Interviewer: A histidine sits on a helix at this site, with a tyrosine and a proline nearby. What protein is it part of?

Designer: A bacterial methyltransferase FkbM domain-containing protein, and the binder is a nanobody. Nothing here is measured: the structures and all effects on binding are a model's predictions.

Interviewer: The target sequence is: MSFSALFRRYRALSEEDKAYYRRRFVDLKIHARSSFSQFGEDSNVMELFRTIGKRNITYIDIGANDPVIHSNTYLFYREGASGLLVDANPNICKRLRAKRPRDTVMQRGIAAQSSAPMKLSVMDLDGLSSLRPEWSERLNEEGIAHKVSEIEVPVFGINETLKEFGRTQIDFVSLDIEGLDFEVASAWDFDLYRPQLFCIETGTVTKSQHVKNTDFYELMHSRGYAPLFETFANTIFQDLHLS

The starting nanobody, numbered sequentially rather than by an antibody scheme, is: EVQLVESGGGLVQPGGSLRLSCAASGRTISDYNMAWFRQAPGQEREFVAGILWFGDYTLYADSVRGRFTNSRDNSKNTLYLQMNSLRAEDTAVYYCAAGRFVLVTGGKFYGPVDYWGQGTLVTVSS

Computed backbone of the complex, before any changes:
């Protein structure tokens, strides 16, 4: 079959059938693509947006950490997108601004509501810093990381932060803020800021077992979202568009 | 490994009813999005009905909405399709499908199917 004949057969397919074949092709090739996330979250999300024809995406990365390594959003940045990066650690924010100048970077702790500044326990492994002292104590007791300092950081509510960013069209959110994710997701104003995809850290270890925190699944379901796919660490929730 | 086995197909008159079952073995279906697809002779396989693994959100193709009911019983590891008010154009081989990744768009389920059943023939004829 000639290339031209094959191309005409593809173009004659309905948009729904084209989406199906693109998805199957992507599943076979997913590990051949560039990925910067821990478990391929970014690559899967990118292919979904390509499947639905969305190319100019806006992302929000709460707990952004390293600008590149294990980033859920750097792949989109590299492809020309921009968004909001939030991290409480001022040294991380300096690196974010330097490496990702097209993005808006806000140095702050995120909570359900704004509050007085709080102490951030800075760990010897970046990305494990937390506003919860019991989290840093647990990491130290387990030998995973050690506290090297404490700093005061400003603390802002999630909805105040979203308002300050000033974009209501939001395509992808990555939420990973070491111990406050549920409170922040619960406070999130989905009537004003309704992302198409919402990535939340749902994987946890309890009693030496890896499990998924089903409270997030119930929360997101109550907001009209459903799980799209899961990784070891995260669940990507999709908006069901229940209008 | 999961095996999906459909049953309940057969010959029925227009306006009649059938209930399809999809029994799963090997793994529980409670963690899978489940769907029914159908394929008439000379046609592409088409989405009929789906149910998400969490929250039991159900979706139906326009051609079957109001006539077909998709449901599952996790304790019996079985998916059901109740088909009422059957029409000649419902004649097809009906397939049960299970998948972990399902995009909900355009009024149907998209995504890789992890497991297919063998199919069961439904014939609607006077």
């Amino acid at each position: 079959m000639s290339f031209s004949a094959l191309f005409r057969r593809y173009r004659a397919l309905s948009e729904e059938d084209k989406a199906y074949y693109r998805r199957r092709f992507v599943d076979l090739k997913i590990h051949a693509r560039s990925s910067f996330s821990q478990f391929g979250e970014d690559s899967n999300v990118m292919e979904l947006f390509r499947t639905i024809g969305k190319r100019n995406i806006t992302y929000i990365d709460i707990g952004a950490n390293d600008p590149v390594i294990h980033s859920n959003t750097y792949l989109f940045y590299r492809e020309g997108a921009s968004g909001l990066l939030v991290d409480a650690n001022p040294n991380i924010c300096k690196r974010l601004r330097a490496k990702r100048p097209r993005d808006t970077v806000m140095q702050r702790g995120i909570a359900a509501q704004s509050s007085a500044p709080m102490k951030l326990s800075v760990m010897d492994l970046d990305g494990l810093s937390s506003l919860r002292p019991e989290w840093s104590e647990r990491l130290n007791e387990e030998g995973i990381a050690h506290k090297v300092s404490e700093i005061e950081v400003p603390v802002f509510g999630i909805n105040e932060t979203l308002k300050e960013f000033g974009r209501t069209q939001i395509d992808f959110v990555s939420l990973d803020i070491e111990g406050l994710d549920f409170e922040v997701a619960s406070a999130w104003d989905f009537d004003l800021y309704r992302p198409q995809l919402f990535c939340i850290e749902t994987g946890t270890v309890t009693k030496s077992q890896h499990v998924k925190n089903t409270d997030f699944y119930e929360l997101m379901h109550s907001r009209g979202y459903a799980p799209l796919f899961e990784t070891f660490a995260n669940t990507i929730f999709q908006d069901l568009h229940l209008s | 490994e999961v095996q999906l086995v459909e049953s309940g197909g057969g010959l029925v008159q227009p306006g009649g009813s059938l209930r399809l079952s999809c029994a799963a073995s090997g793994r529980t279906i409670s963690d899978y999005n489940m769907a029914w697809f159908r394929q008439a002779p000379g046609q592409e396989r088409e989405f009929v009905a789906g149910i998400l693994w969490f929250g039991d959100y159900t979706l139906y193709a326009d051609s079957v909405r109001g006539r077909f009911t998709n449901s599952r019983d996790n304790s019996k590891n079985t998916l059901y399709l109740q088909m009422n008010s059957l029409r000649a154009e419902d004649t097809a081989v009906y397939y049960c499908a299970a998948g972990r990744f399902v995009l909900v768009t355009g009024g149907k389920f998209y995504g890789p199917v992890d497991y297919w059943g063998q199919g069961t023939l439904v014939t609607v004829s006077s």

How do they meet?

Designer: The binder's CDR2 loop lies against target Y217, P227, L240, L242 and that histidine, H221. CDR3 reaches target L48 and F229, and the backbone of binder V102 and V104 hydrogen-bonds to target Q238.

Interviewer: The first mutant changes F to P at position 54, in CDR2, and Y to I at position 110, in CDR3. What happens?

Designer: Binder F54 rests on target Y217, H221 and P227, while Y110 has no stable partner. The pair is strongly disfavored by the calculation, and no reliable pose emerges. Proline removes the aromatic ring and constrains the backbone, a plausible cause, though the edits aren't separated.

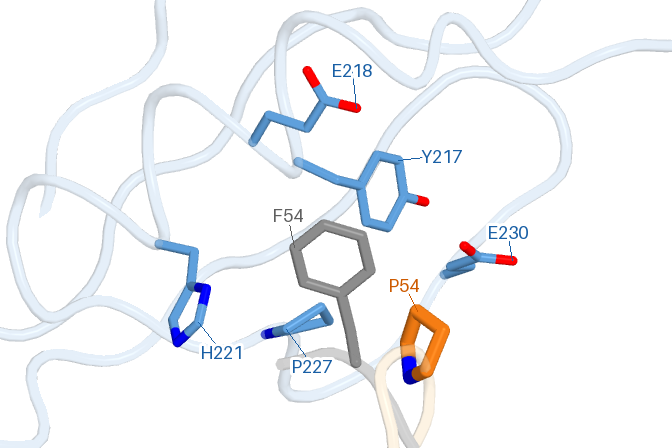
F to P at binder position 54 near target Y217, H221 and P227, with the old side chain gray, the new one orange and target residues blue. The close-ups each come from a single predicted structure, whose polar contacts are dashed; the description keeps to bonds found in a majority of the models.

Interviewer: What about W to R at position 53 with F to G at position 101?

Designer: Binder W53 leans on target Y217 and P227, and F101 on target F229. Predicted affinity falls sharply, and the model cannot place the binder with confidence. Both loops lose an aromatic group, probably stripping away nonpolar contact.

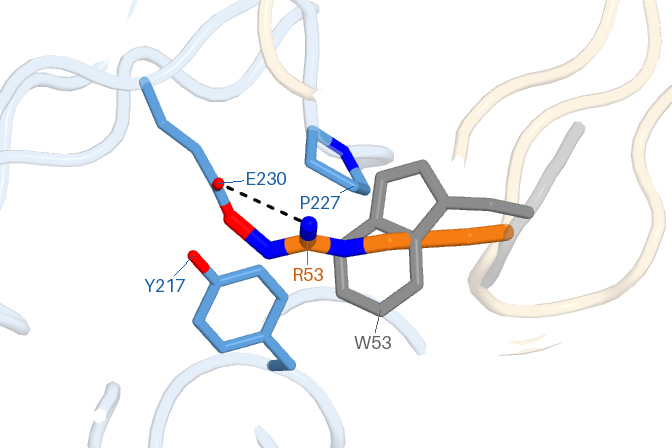
W to R at binder position 53, with target Y217, P227 and E230.

Interviewer: And F to Y at position 54 with Y to D at position 57?

Designer: Binder F54 has the partners I described, and Y57 covers target L240 and L242. This mutant is favored by the calculation and becomes the working design. Y54 keeps the ring's contacts and hydrogen-bonds to the backbone of target E218. D57 hydrogen-bonds to target H221 and still touches L240. Either polar contact could help. Meanwhile, binder L103 shifts from target L48 to L228.

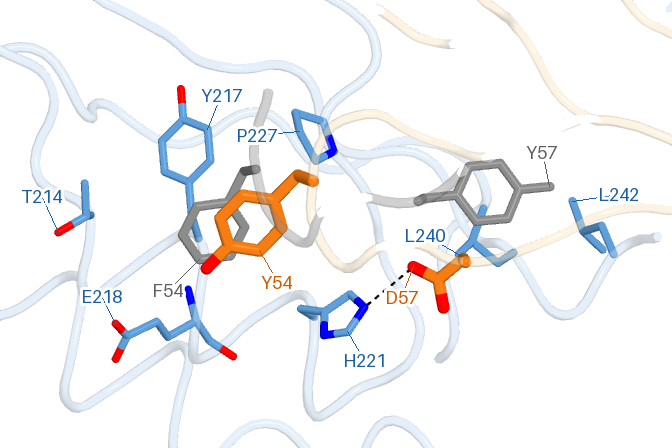
F to Y at binder position 54 and Y to D at 57, with target Y217, E218, H221 and L240.

Interviewer: How does W to M at position 53 fare alongside G to A at position 106?

Designer: Binder W53 contacts target Y217 and P227, and G106, in CDR3, grazes target L242 and S243. The edits are predicted to destabilize the complex severely, leaving no dependable pose. Methionine may be a poor substitute for a broad ring, or the loop may need glycine's flexibility.

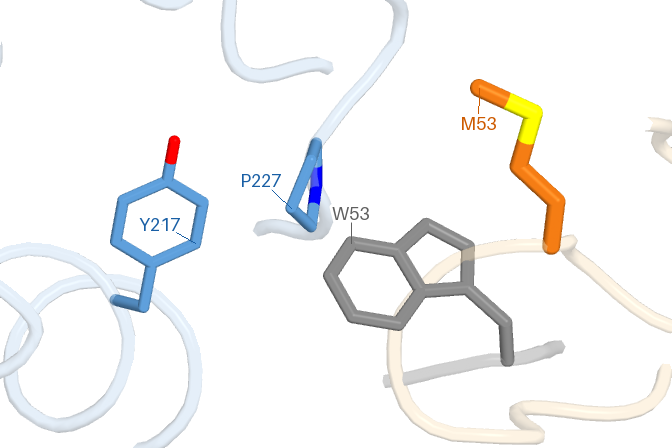
W to M at binder position 53, with target Y217 and P227.

Interviewer: Suppose we change D to S at position 31 and T to Y at position 105?

Designer: Binder D31, in CDR1, makes no lasting contact, and T105 only brushes target I52. Predicted affinity rises, and both edits join the working design. S31 also lacks a steady partner, but Y105 lies against target I52 and L242. A larger ring covering those hydrophobic residues is the likelier explanation, though it isn't isolated.

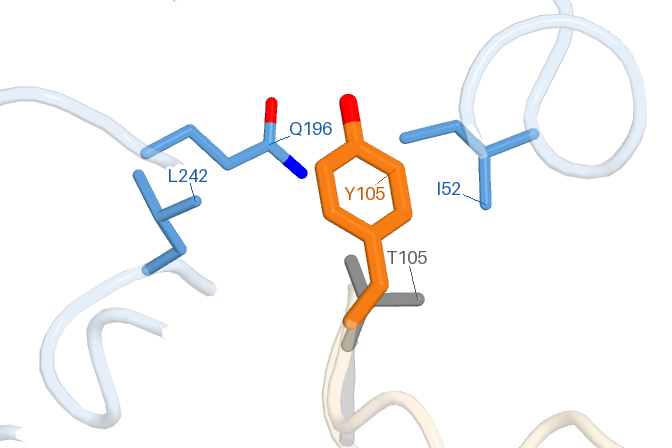
T to Y at binder position 105, with target I52, Q196 and L242.

Interviewer: What does F to I at position 101 do alone?

Designer: In the working design, binder F101 touches target L28 and F229. The edit is predicted to stabilize the complex and is carried forward. I101 gives up L28 but nestles among target V26, L48, L228 and F229. A compact, branched side chain seems to fit this hydrophobic cluster better than a flat ring.

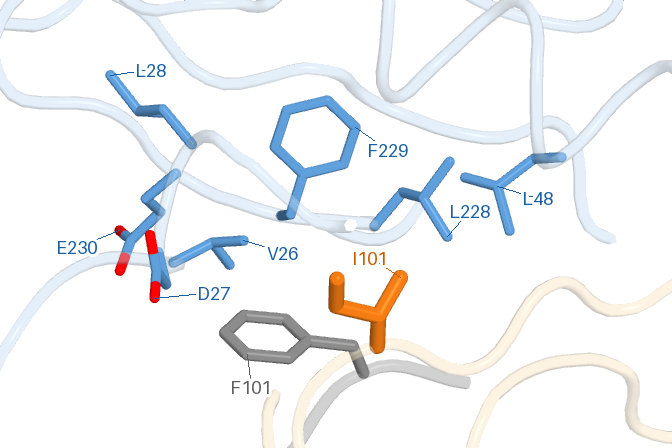
F to I at binder position 101, with target V26, L28, L48, L228 and F229.

Interviewer: And V to W at position 102 with K to R at position 108, both in CDR3?

Designer: Binder V102 bonds to target Q238 through its backbone, and K108 has no regular contact. The calculation favors the pair, so the working design takes both. W102 retains the backbone bond, and R108 finds no steady partner. The contacts don't explain the gain.

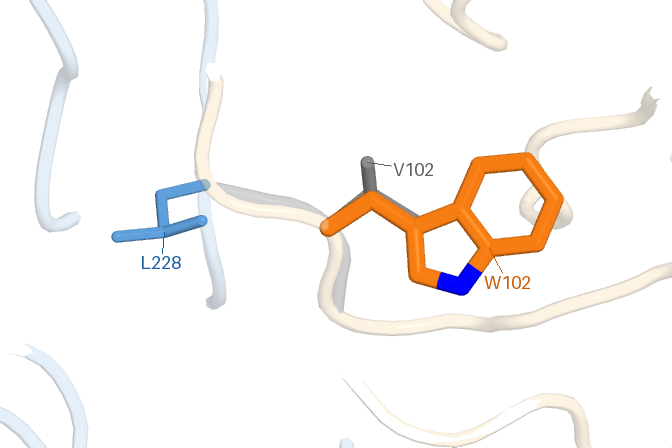
V to W at binder position 102, with target L228.

Interviewer: Now Y to F at position 54 with L to I at position 103?

Designer: Binder Y54 sits against target Y217, H221 and P227, though its E218 hydrogen bond no longer shows. L103 touches target L48, I52 and L228. Predicted affinity falls steeply. Both replacements keep those partners, and F54 also touches E218. Elsewhere, binder R100 loses a hydrogen bond to the backbone of target R24, I101 loses target L48, and Y105 loses target Q196. Small changes in shape may unsettle CDR3 as a whole.

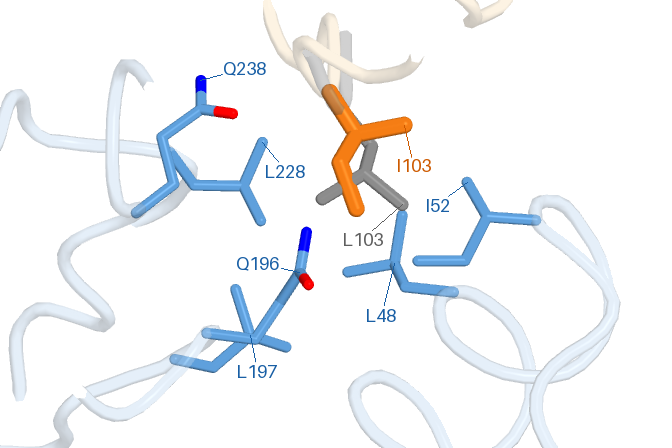
L to I at binder position 103, with target L48, I52 and L228.

Interviewer: What about G to D at position 55?

Designer: Binder G55, in CDR2, just skims target H221. The edit is heavily disfavored by the calculation, even though D55 contacts H221 and hydrogen-bonds to it. Perhaps the loop needs a backbone shape that glycine adopts easily, or the new charge sits too near binder D57.

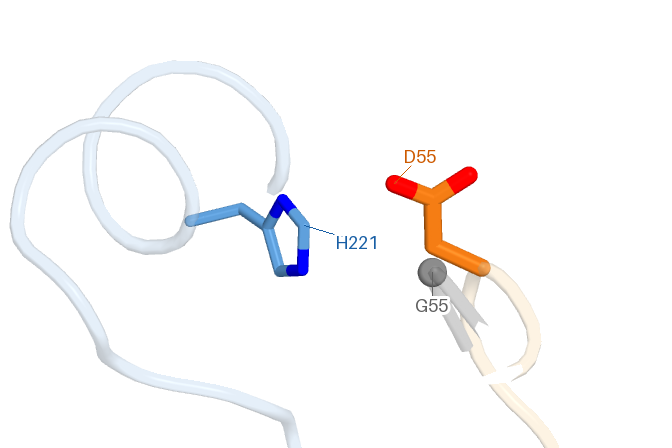
G to D at binder position 55, with target H221.

Interviewer: How about Y to R at position 54, paired with L to I at position 103?

Designer: Binder Y54 starts against target Y217, H221 and P227, and L103 against target L48, I52 and L228. The mutant is predicted to destabilize the complex. R54 forms a salt bridge with target E230 but leaves H221, while I103 trades target L228 for L197. Binder W53 gains a hydrogen bond to the backbone of target P227, but R100 loses its bond to target R24, and Y105 loses target L242. The gains apparently don't cover the losses.

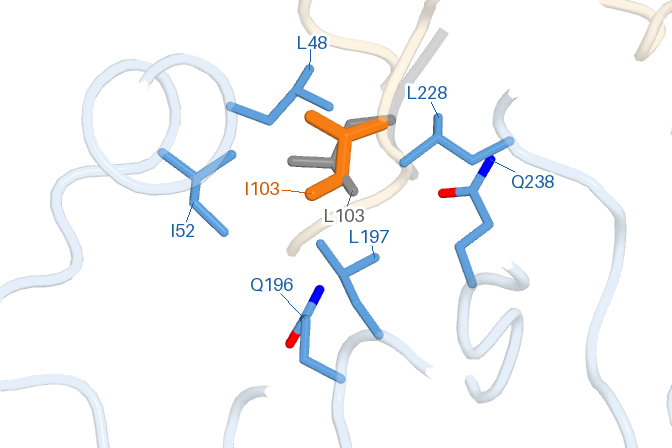
L to I at binder position 103, with target L48, I52, L197 and L228.

Interviewer: And Y to K at position 54 with Y to D at position 110?

Designer: Binder Y54 has its usual partners, and Y110 by now rests on target T51 and I52. Predicted affinity falls a long way. K54 misses target H221, D110 hardly reaches T51 and I52, and binder L103 loses target L48 and L228. Charged groups probably cover these surfaces less well than rings do.

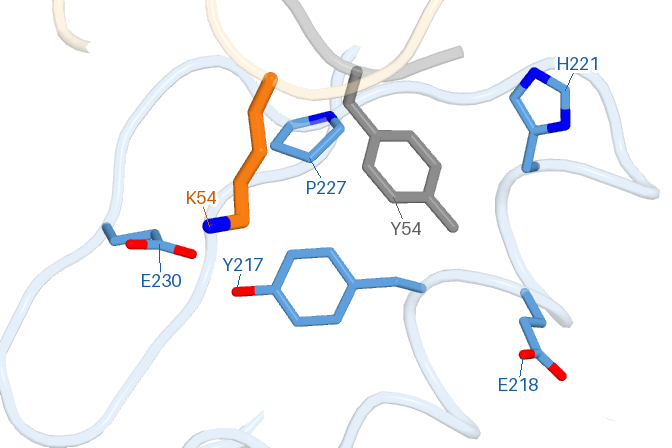
Y to K at binder position 54, with target Y217, H221, P227 and E230.

Interviewer: What comes of Y to T at position 54 with G to L at position 55?

Designer: Binder Y54 spans target Y217, H221 and P227, with G55 at the edge of H221. The calculation strongly disfavors this mutant. T54 reaches only P227, and although L55 touches H221, binder W53 slips off P227. Threonine looks too short, and replacing glycine may again strain the loop.

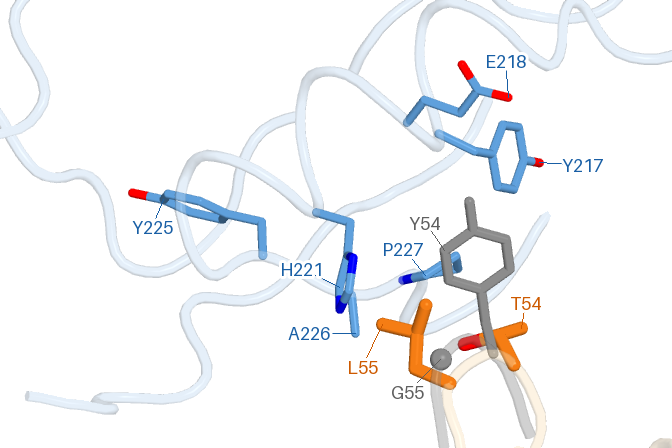
Y to T at binder position 54 and G to L at 55, with target Y217, H221 and P227.

Interviewer: And L to V at position 103 with G to H at position 106?

Designer: Binder L103 meets target L48, I52 and L228, and G106 lightly touches target L242 and S243. These edits are predicted to destabilize the complex greatly. V103 keeps its partners, but H106 has no steady contact, and binder I101 loses target V26 and L48. Either edit might distort CDR3.

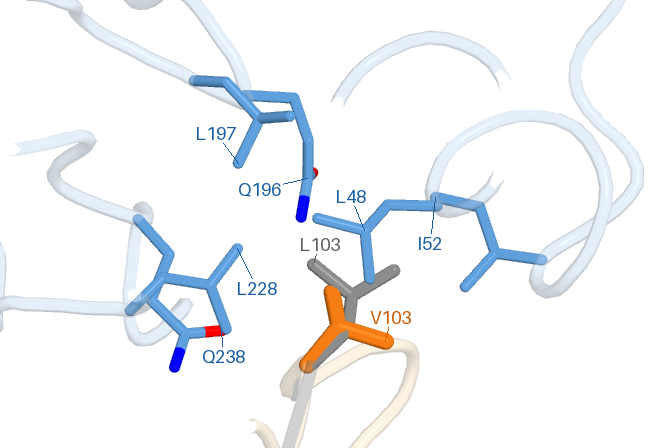
L to V at binder position 103, with target L48, I52 and L228.

Interviewer: What about Y to R at position 105 by itself?

Designer: Binder Y105 lies across target I52, Q196 and L242. Predicted affinity falls. R105 keeps I52 and L242 but not Q196, suggesting that a ring suits this largely nonpolar patch better than a flexible, charged chain.

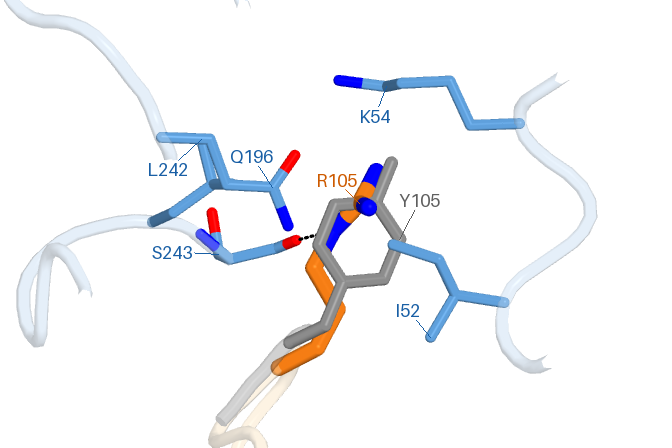
Y to R at binder position 105, with target I52, Q196 and L242.

Interviewer: And Y to H at position 54 with Y to P at position 110?

Designer: Binder Y54 contacts target Y217, H221 and P227, and Y110 contacts target T51 and I52. The result is a large fall in predicted affinity. H54 loses H221 and P110 loses T51, although binder W53 gains a hydrogen bond to the backbone of target P227. Both replacements may simply be too small.

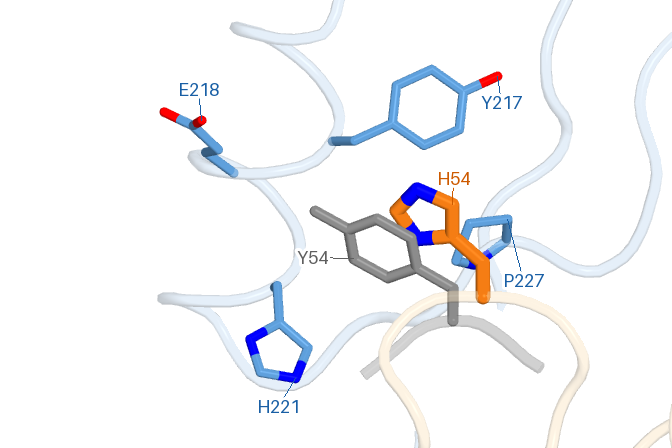
Y to H at binder position 54, with target Y217, H221 and P227.

Interviewer: What does Y to R at position 54 do unaccompanied?

Designer: Binder Y54 again begins against target Y217, H221 and P227. The edit is disfavored by the calculation. R54 forms the salt bridge to target E230, and W53 bonds to the backbone of target P227, but R54 leaves H221 and binder Y105 loses target L242. Tyrosine's fit seems worth more than the charge pair. The outcome resembles that of the mutant that also had I103, so isoleucine's own cost remains unclear.

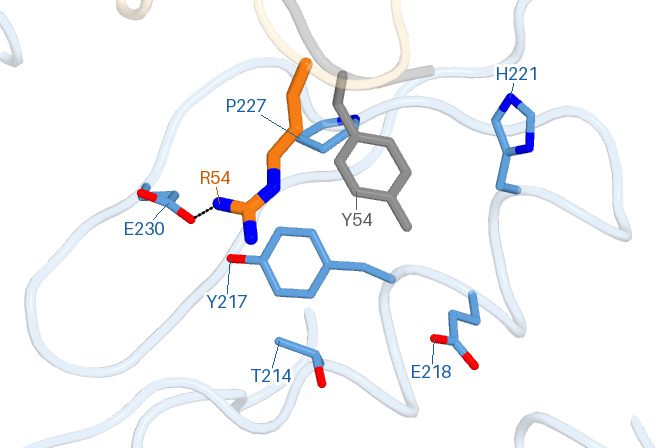
Y to R at binder position 54, with target Y217, H221, P227 and E230.

Interviewer: Which design is best overall?

Designer: The working design, carrying S31, Y54, D57, I101, W102, Y105 and R108. Its predicted affinity is far above the starting design's, and its interface is modelled with confidence.

Its sequence is: EVQLVESGGGLVQPGGSLRLSCAASGRTISSYNMAWFRQAPGQEREFVAGILWYGDDTLYADSVRGRFTNSRDNSKNTLYLQMNSLRAEDTAVYYCAAGRIWLVYGGRFYGPVDYWGQGTLVTVSS

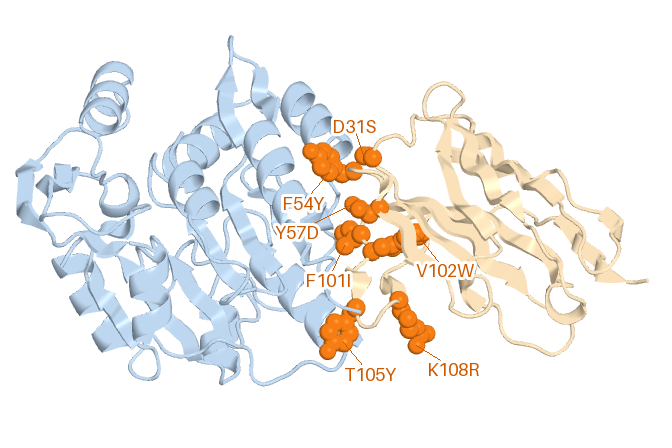
The final complex, with the target pale blue, the binder pale orange and side chains that differ from the start as orange spheres.

Interviewer: So what does this target want from a binder?

Designer: In CDR2, the predictions favor large aromatics against target Y217 and P227: tryptophan at binder position 53 and tyrosine at 54, which also reaches target H221. Aspartate at 57 offers H221 a hydrogen bond, though its benefit appears only together with Y54.

In CDR3, they favor isoleucine at 101 and leucine at 103 against the hydrophobic surface around target L48 and L228, with the backbone at 102 and 104 bonded to target Q238. Tyrosines at 105 and 110 both cover target I52.

They argue against putting small or charged residues in place of the rings at 53, 54, 105 and 110, and against replacing the glycines at 55 and 106, although much of that evidence comes from paired edits. An added hydrogen bond or salt bridge is not enough to raise predicted affinity here if the surrounding fit suffers.